Biochemist: What surface of the target does this binder cover?

Structural biologist: A patch of strands and loops, plus a little helix, on 60S ribosomal protein L27. The structures and outcomes here all come from computation, with no experiment behind them.

Biochemist: The target sequence is: MGKFMKPGKVVLVLAGRYSGRKAVIVKNIDDGTSDRPYSHALVAGIDRYPRKVTASMGKKKIAKRSKIKSFVKVYNYNHLMPTRYSVDIPLDKTIVNKDVFRDPALKRKARREAKVKFEERYKTGKNKWFFQKLRF

The starting minibinder, of 77 residues, is: MESFKEAIEKVYSEEELKELYKEYEKIKEELKKFLAYKDEIKWLSSQFKSVKDFAEFLKEQGMNPTTLVIQFYYLNQ

Here is the predicted structure of the unmutated complex.
């Protein structure tokens, strides 16, 4: 059985503020660290999902509906569930990394990097499942 | 076939099970969210030959099988 928790894997958040949201693993840390001695992962996820767009819409309407609110957070593996889906959205690891949480300005830049890259990918029409809000 | 409870009792200690059930109690009020995951939970569990193998994998990876317990609870209501 292969490794499930790896960069690019889409995961579901199971607890906390973003419970029920989808996220992508940016960096997985299977063996933990000194300050987090448990398996954990840095994720970038979608807080507010984009609205559906059609080819008949004008450019202004498409741009407005394609807006995404993102988040970055570190989760214990116990609060994540891997899915069968992966995405190849290129997040700049020099911007989106664990060190951003020590500085609110760095964290804000990391969220913006994720937002920009998610919006670019959504507009291409790829990875549709990642951008759809889960419903019962 | 071995029940889910019997399988996890072979994988987790009594103290680990106590903590697992505490985690379940924390999330049970948001159970509707976890019903949206049932197809993904089914897919994940189907990668294993048995409930015991699945539970062992989740434990080794540091992942909580509470999501699977919640799926079974809702599907059996």
């Amino acid at each position: 059985m292969g490794k499930f928790m790896k960069p690019g894997k889409v995961v579901l958040v199971l607890a906390g503020r973003y419970s029920g949201r989808k996220a992508v693993i940016v960096k997985n840390i299977d063996d933990g660290t000194s300050d987090r001695p448990y398996s954990h992962a840095l994720v970038a996820g979608i807080d507010r999902y984009p609205r559906k767009v059609t080819a008949s819409m004008g450019k202004k309407k498409i741009a407005k509906r394609s807006k995404i609110k993102s988040f970055v957070k570190v989760y214990n593996y116990n609060h994540l569930m891997p899915t069968r889906y992966s995405v190849d959205i290129p997040l700049d690891k020099t911007i989106v990394n664990k060190d951003v949480f020590r500085d609110p300005a760095l964290k804000r830049k990391a969220r913006r990097e994720a937002k920009v890259k998610f919006e670019e990918r959504y507009k291409t029409g790829k990875n549709k499942w990642f951008f759809q809000k889960l419903r019962f | 076939m071995e029940s889910f409870k019997e399988a996890i009792e072979k994988v987790y200690s009594e103290e680990e099970l106590k903590e697992l059930y505490k985690e379940y109690e924390k999330i049970k009020e948001e159970l509707k969210k976890f019903l949206a995951y049932k197809d993904e939970i089914k897919w994940l569990s189907s990668q294993f030959k048995s409930v015991k193998d699945f539970a062992e994998f989740l434990k080794e990876q540091g992942m909580n099988p509470t999501t699977l317990v919640i799926q079974f609870y809702y599907l059996n209501q």

What does the binder variant L20F/I27E do?

Structural biologist: It scores above the start and becomes the current lead. The start cannot be placed reliably on the target, whereas this variant can. Neither new residue, both in helix 2, touches the target consistently, so contacts don't explain the gain.

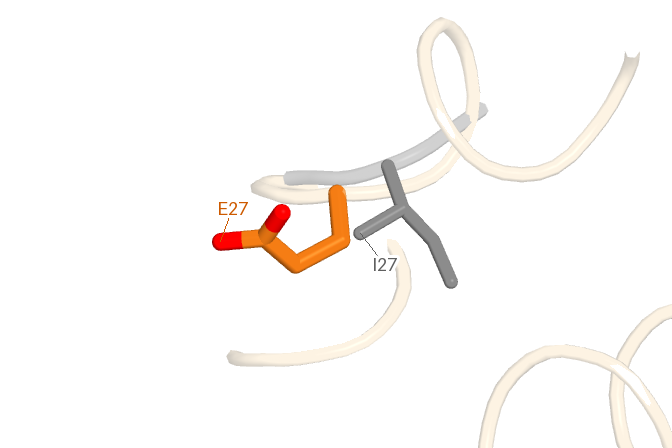
I27E, with the old binder overlaid on the new pose, old side chain gray and new orange; no target residue is near enough to appear in blue. Each close-up shows one of several predicted models, with close polar atoms joined by dashes; the text follows the consensus of the predictions, so the two can differ.

Biochemist: And A36P/M63N?

Structural biologist: It is probably disfavored, so the lead stays. Proline rests on target F136 as alanine does, loop position 63 still has no steady partner, and binder I70 settles against target M81. Proline may strain helix 2.

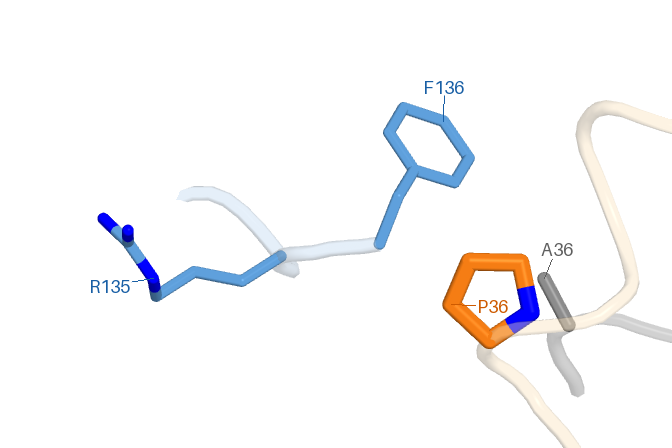
A36P beside target R135 and F136.

Biochemist: What about E30S/L35S/Y37F?

Structural biologist: Computed binding goes down, and the placement becomes uncertain. Of these helix 2 residues, only Y37 steadily touches the target in the lead, at L12, L134 and F136. Its hydroxyl may matter, or the serines may weaken the helix.

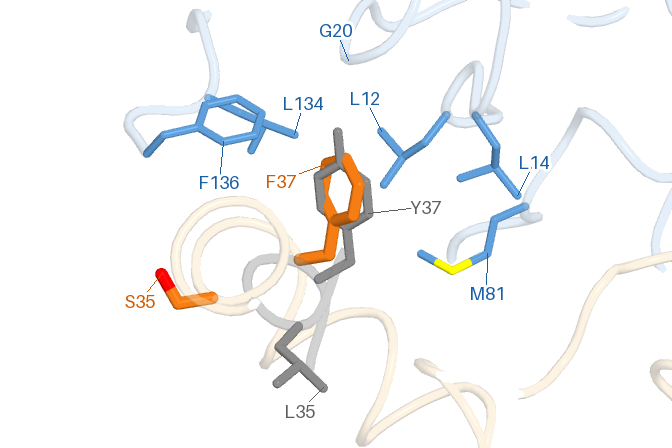
Y37F and L35S, with target L12, G20, L134 and F136.

Biochemist: How does Y37S/F57V fare?

Structural biologist: It scores far below the lead, with no dependable pose. Serine removes the ring lying on target L12, L134 and F136, while valine shortens the helix 3 residue covering target M1 and F4. Either loss of nonpolar surface could be responsible.

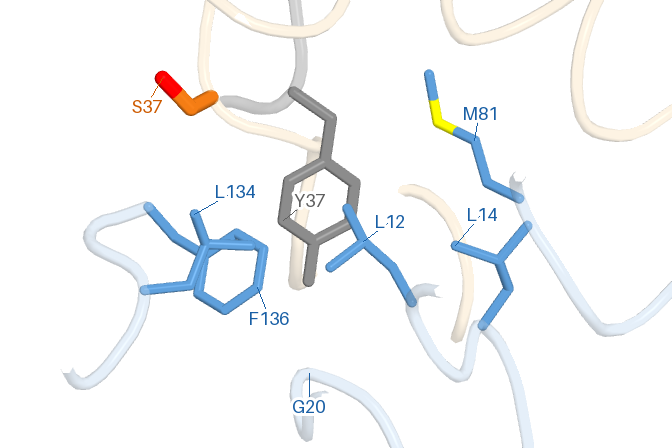
Y37S facing target L12, L134 and F136.

Biochemist: And W43A/L44A?

Structural biologist: The calculation strongly disfavors it and cannot settle the binder. In the lead, both helix 2 residues lean on target F4, and W43 also covers target T83 and R84. Methyl groups presumably leave that space unfilled.

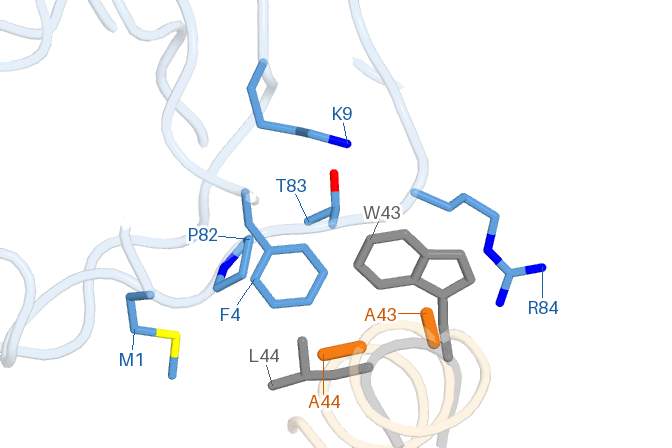
W43A/L44A overlaid on the earlier pose, near target F4, T83 and R84.

Biochemist: What happens with Y37G/E40D?

Structural biologist: Predicted binding falls sharply, and no clear pose remains. Glycine removes the ring at 37 and tends to loosen helices. Aspartate keeps the charge of E40 but may be too short to reach its target partners, T83 and W129.

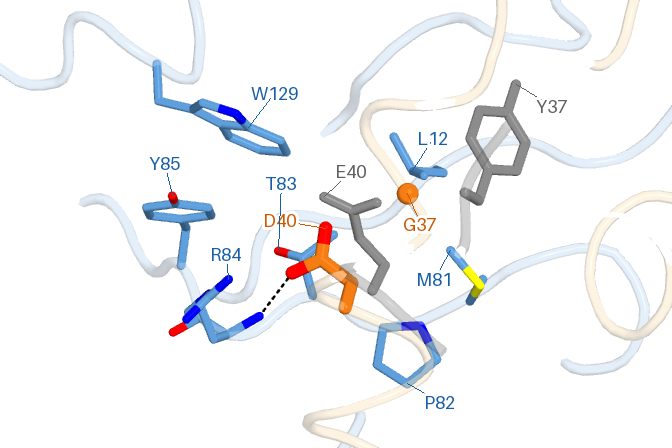
Y37G/E40D with target L12, T83 and W129.

Biochemist: And E40Y/W43H/L44R?

Structural biologist: It is computed to be very unfavorable, with no reliable placement. This rebuilds the face of helix 2 that meets target F4, T83, R84 and W129. Arginine replacing leucine beside nonpolar target F4 is one plausible cost.

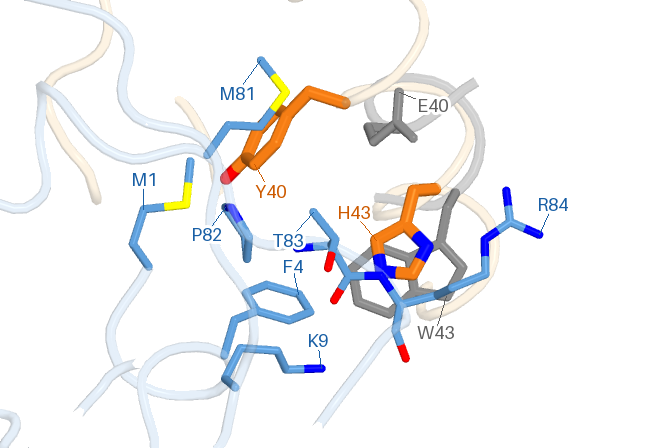
E40Y and W43H overlaid on the earlier pose, near target F4, T83 and R84.

Biochemist: What of W43F/Q47V?

Structural biologist: It scores far below the current lead and docks ambiguously. Phenylalanine is aromatic but may not span target F4, T83 and R84 as tryptophan does. Binder Q47 also lies against target F4, and valine is shorter and less suited to a helix.

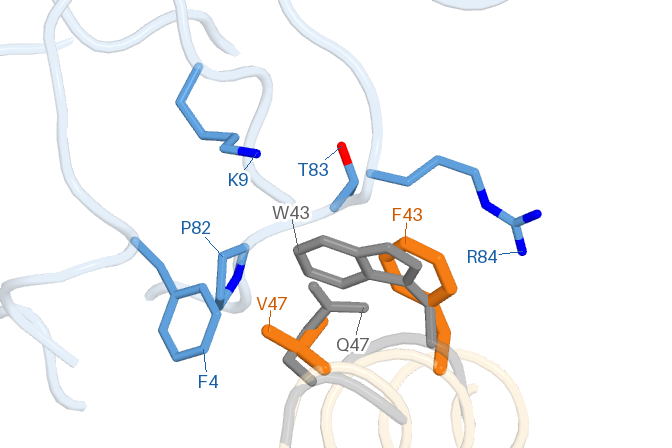
W43F/Q47V overlaid on the earlier pose, by target F4, T83 and R84.

Biochemist: How about E40I/T66F?

Structural biologist: Computed binding drops steeply, and the pose is unresolved. In the lead, T66 of helix 4 touches target L14 and hydrogen-bonds to the backbone of target N78. Phenylalanine may crowd that close approach, while isoleucine changes the side chain facing target T83 and W129.

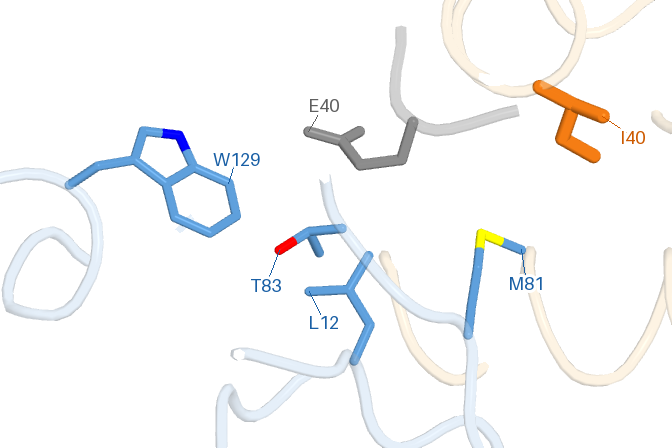
E40I overlaid on the earlier pose, near target T83 and W129.

Biochemist: And F48L/T66I?

Structural biologist: It is heavily disfavored, leaving no trustworthy pose. Loop residue F48 gives up its ring against target F4. Isoleucine keeps threonine's branching but lacks its hydroxyl, which may be needed near the target backbone.

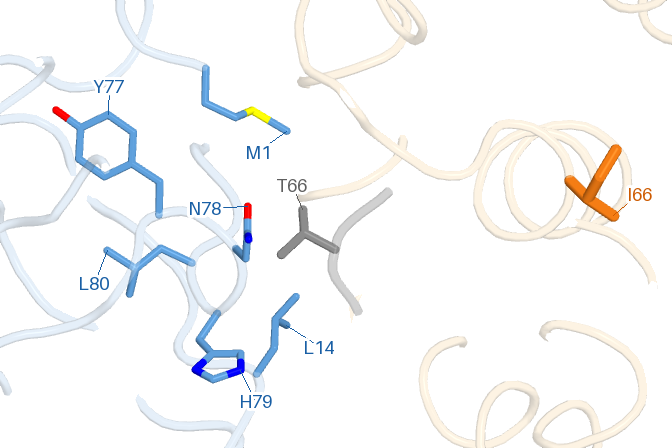
T66I overlaid on the earlier pose, near target L14, N78 and L80.

Biochemist: What does Y37F/I70Q give?

Structural biologist: It scores far below the lead, without a settled placement. I70, in helix 4, only grazes target M81, though a polar replacement could disturb the binder's own packing. Both variants containing Y37F lose, which suggests a role for the hydroxyl without isolating it.

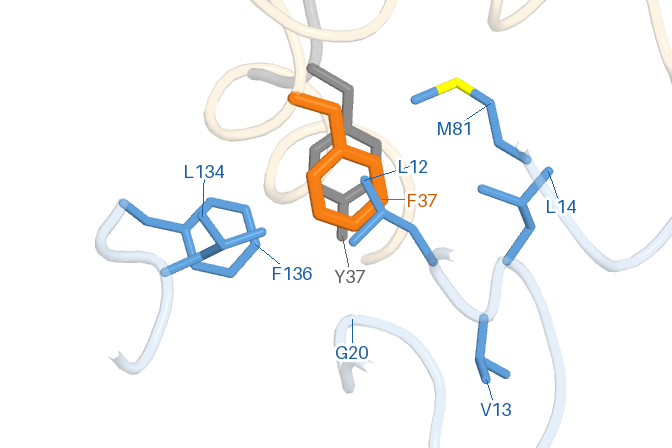
Y37F among target L12, G20, L134 and F136.

Biochemist: And Y37R/E40R?

Structural biologist: The calculation strongly disfavors it and finds no convincing pose. One arginine replaces the ring on target L12, L134 and F136, the other the acid by target T83 and W129. Positive charge may suit neither that oily patch nor nearby target R84.

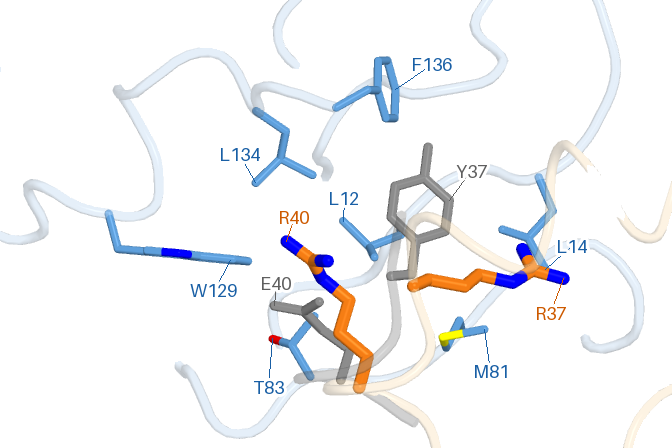
Y37R/E40R overlaid on the earlier pose, with target L12, T83, W129 and F136.

Biochemist: What about A36Y/W43S?

Structural biologist: Computed binding goes far down, and the interface becomes undefined. Serine cannot offer tryptophan's broad cover of target F4, T83 and R84, and tyrosine may be too bulky where alanine meets target F136.

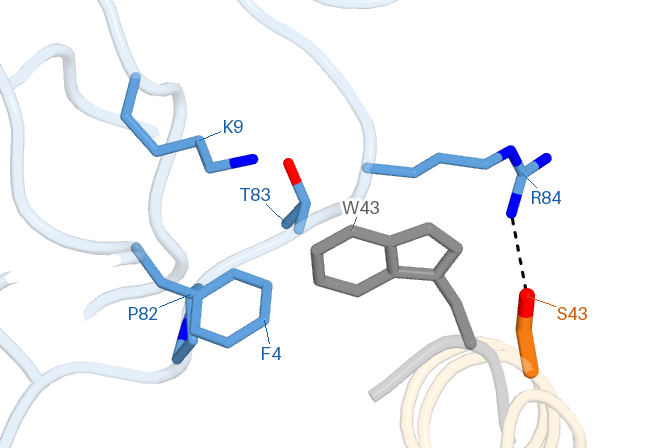
W43S beside target F4, T83 and R84.

Biochemist: And F34Y/L44I?

Structural biologist: It is computed to be very unfavorable, with no firm pose, although both edits are conservative. F34, in helix 2, rests on target L14, and L44 on target F4. An added hydroxyl or a shifted branch may spoil a snug nonpolar fit.

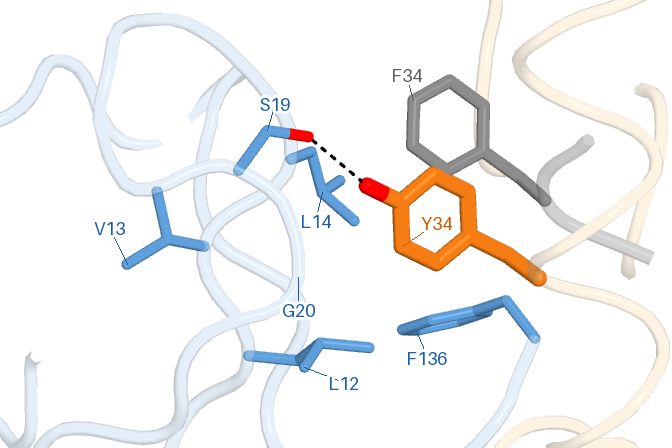
F34Y near target L12, L14 and S19.

Biochemist: How does Q47I/F57Q compare?

Structural biologist: It scores below the lead, and its placement is doubtful. Both original residues touch target F4, and F57 also reaches target M1. Polar glutamine is probably a poor substitute for that ring.

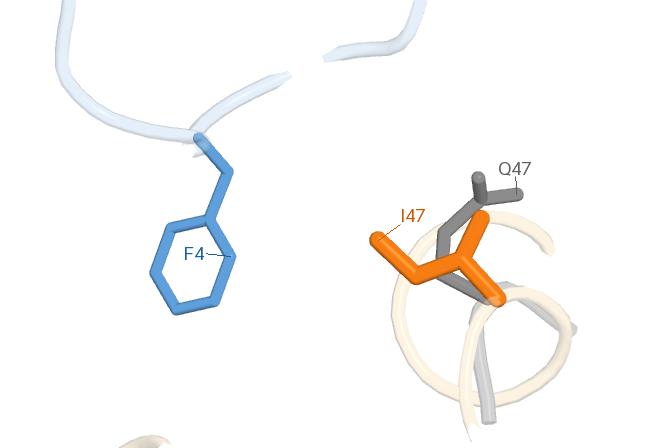
Q47I next to target F4.

Biochemist: And I41V/F48W/N64T?

Structural biologist: It is strongly disfavored and cannot be positioned reliably. In the lead, these residues meet target M81, F4 and N78, respectively. Valine may leave a gap and tryptophan may overfill its space, but the three effects can't be separated.

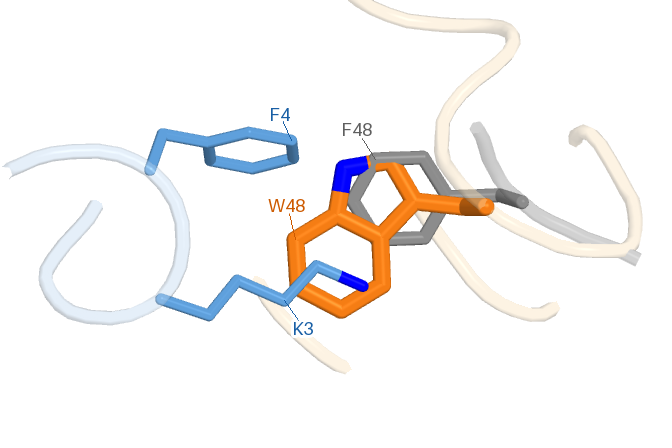
F48W overlaid on the earlier pose, by target K3 and F4.

Biochemist: What about D39E/L44M/P65R?

Structural biologist: Computed binding goes up greatly, and this becomes the current lead. In helix 4, proline touches target H79; arginine instead lies along target L14, A15 and N78, with hydrogen bonds to the L14 backbone and to N78. Position 44 shifts from target F4 to M81 and P82, while 39 still just brushes target R84.

Elsewhere, binder E40, Q47 and Q61 gain contacts with target R84, K3 and M1, respectively, and N64 stops resting on target N78. Arginine's reach is an attractive explanation, but no variant tests it alone.

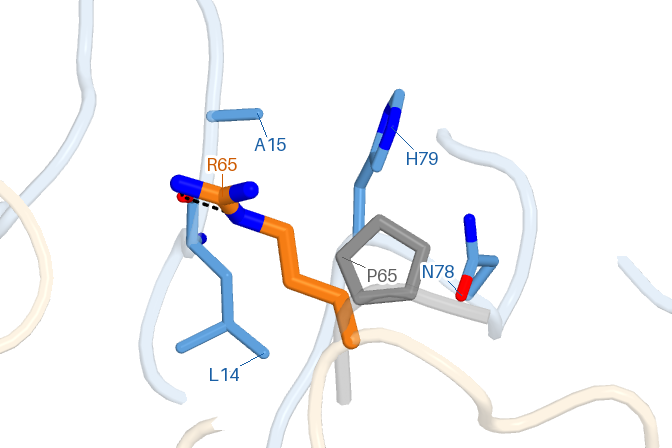
P65R with target L14, A15, N78 and H79.

Biochemist: And M44L/Q61K/L75D?

Structural biologist: The calculation favors it, so it takes over as lead. The restored leucine regains target F4 and keeps P82, but leaves M81. Position 61, in helix 3, stays on target M1, and 75, in helix 4, has no lasting contact either way. Binder E30 and E39 gain hydrogen bonds to target S19 and R84, while E40 loses its packing on target R84 and Q47 its bond to target K3. Which edit helps is unclear.

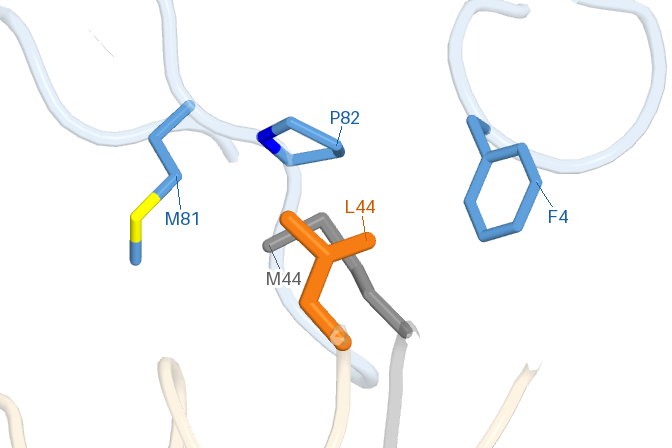
M44L beside target F4, M81 and P82.

Biochemist: Which design is best overall?

Structural biologist: That one, which scores far above the start and has a confidently predicted interface. It carries L20F/I27E/D39E/Q61K/P65R/L75D, and its sequence is: MESFKEAIEKVYSEEELKEFYKEYEKEKEELKKFLAYKEEIKWLSSQFKSVKDFAEFLKEKGMNRTTLVIQFYYDNQ

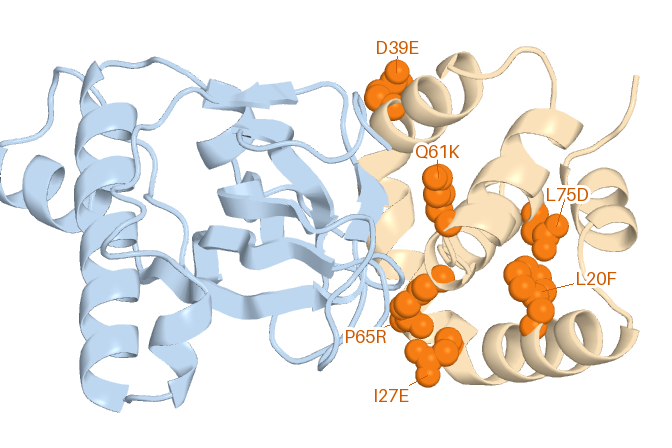
The final complex, with the target pale blue, the binder pale orange and side chains that differ from the start as orange spheres.

Biochemist: So what does this target want from a binder?

Structural biologist: The predictions favor nonpolar cover bordered by polar bonds. Around target F4, they favor aromatics at binder 43, 48 and 57, with L44 and Q47; methionine also appears tolerated at 44. They favor tyrosine at 37, its ring on target L12, W129, L134 and F136 and its hydroxyl bonded to the backbone of target G20. Binder F34 and I41 cover target L14 and M81.

For polar contacts, they favor glutamate at 40, which forms a salt bridge with target R84 in the final model, and arginine at 65 and threonine at 66, bonded there to the target backbone at L14 and L80.

They argue against shrinking the rings at 37, 43 and 57, putting arginine at 37, 40 or 44, or placing larger nonpolar groups at 66. Every variant combines edits, so these preferences for single positions remain inferences.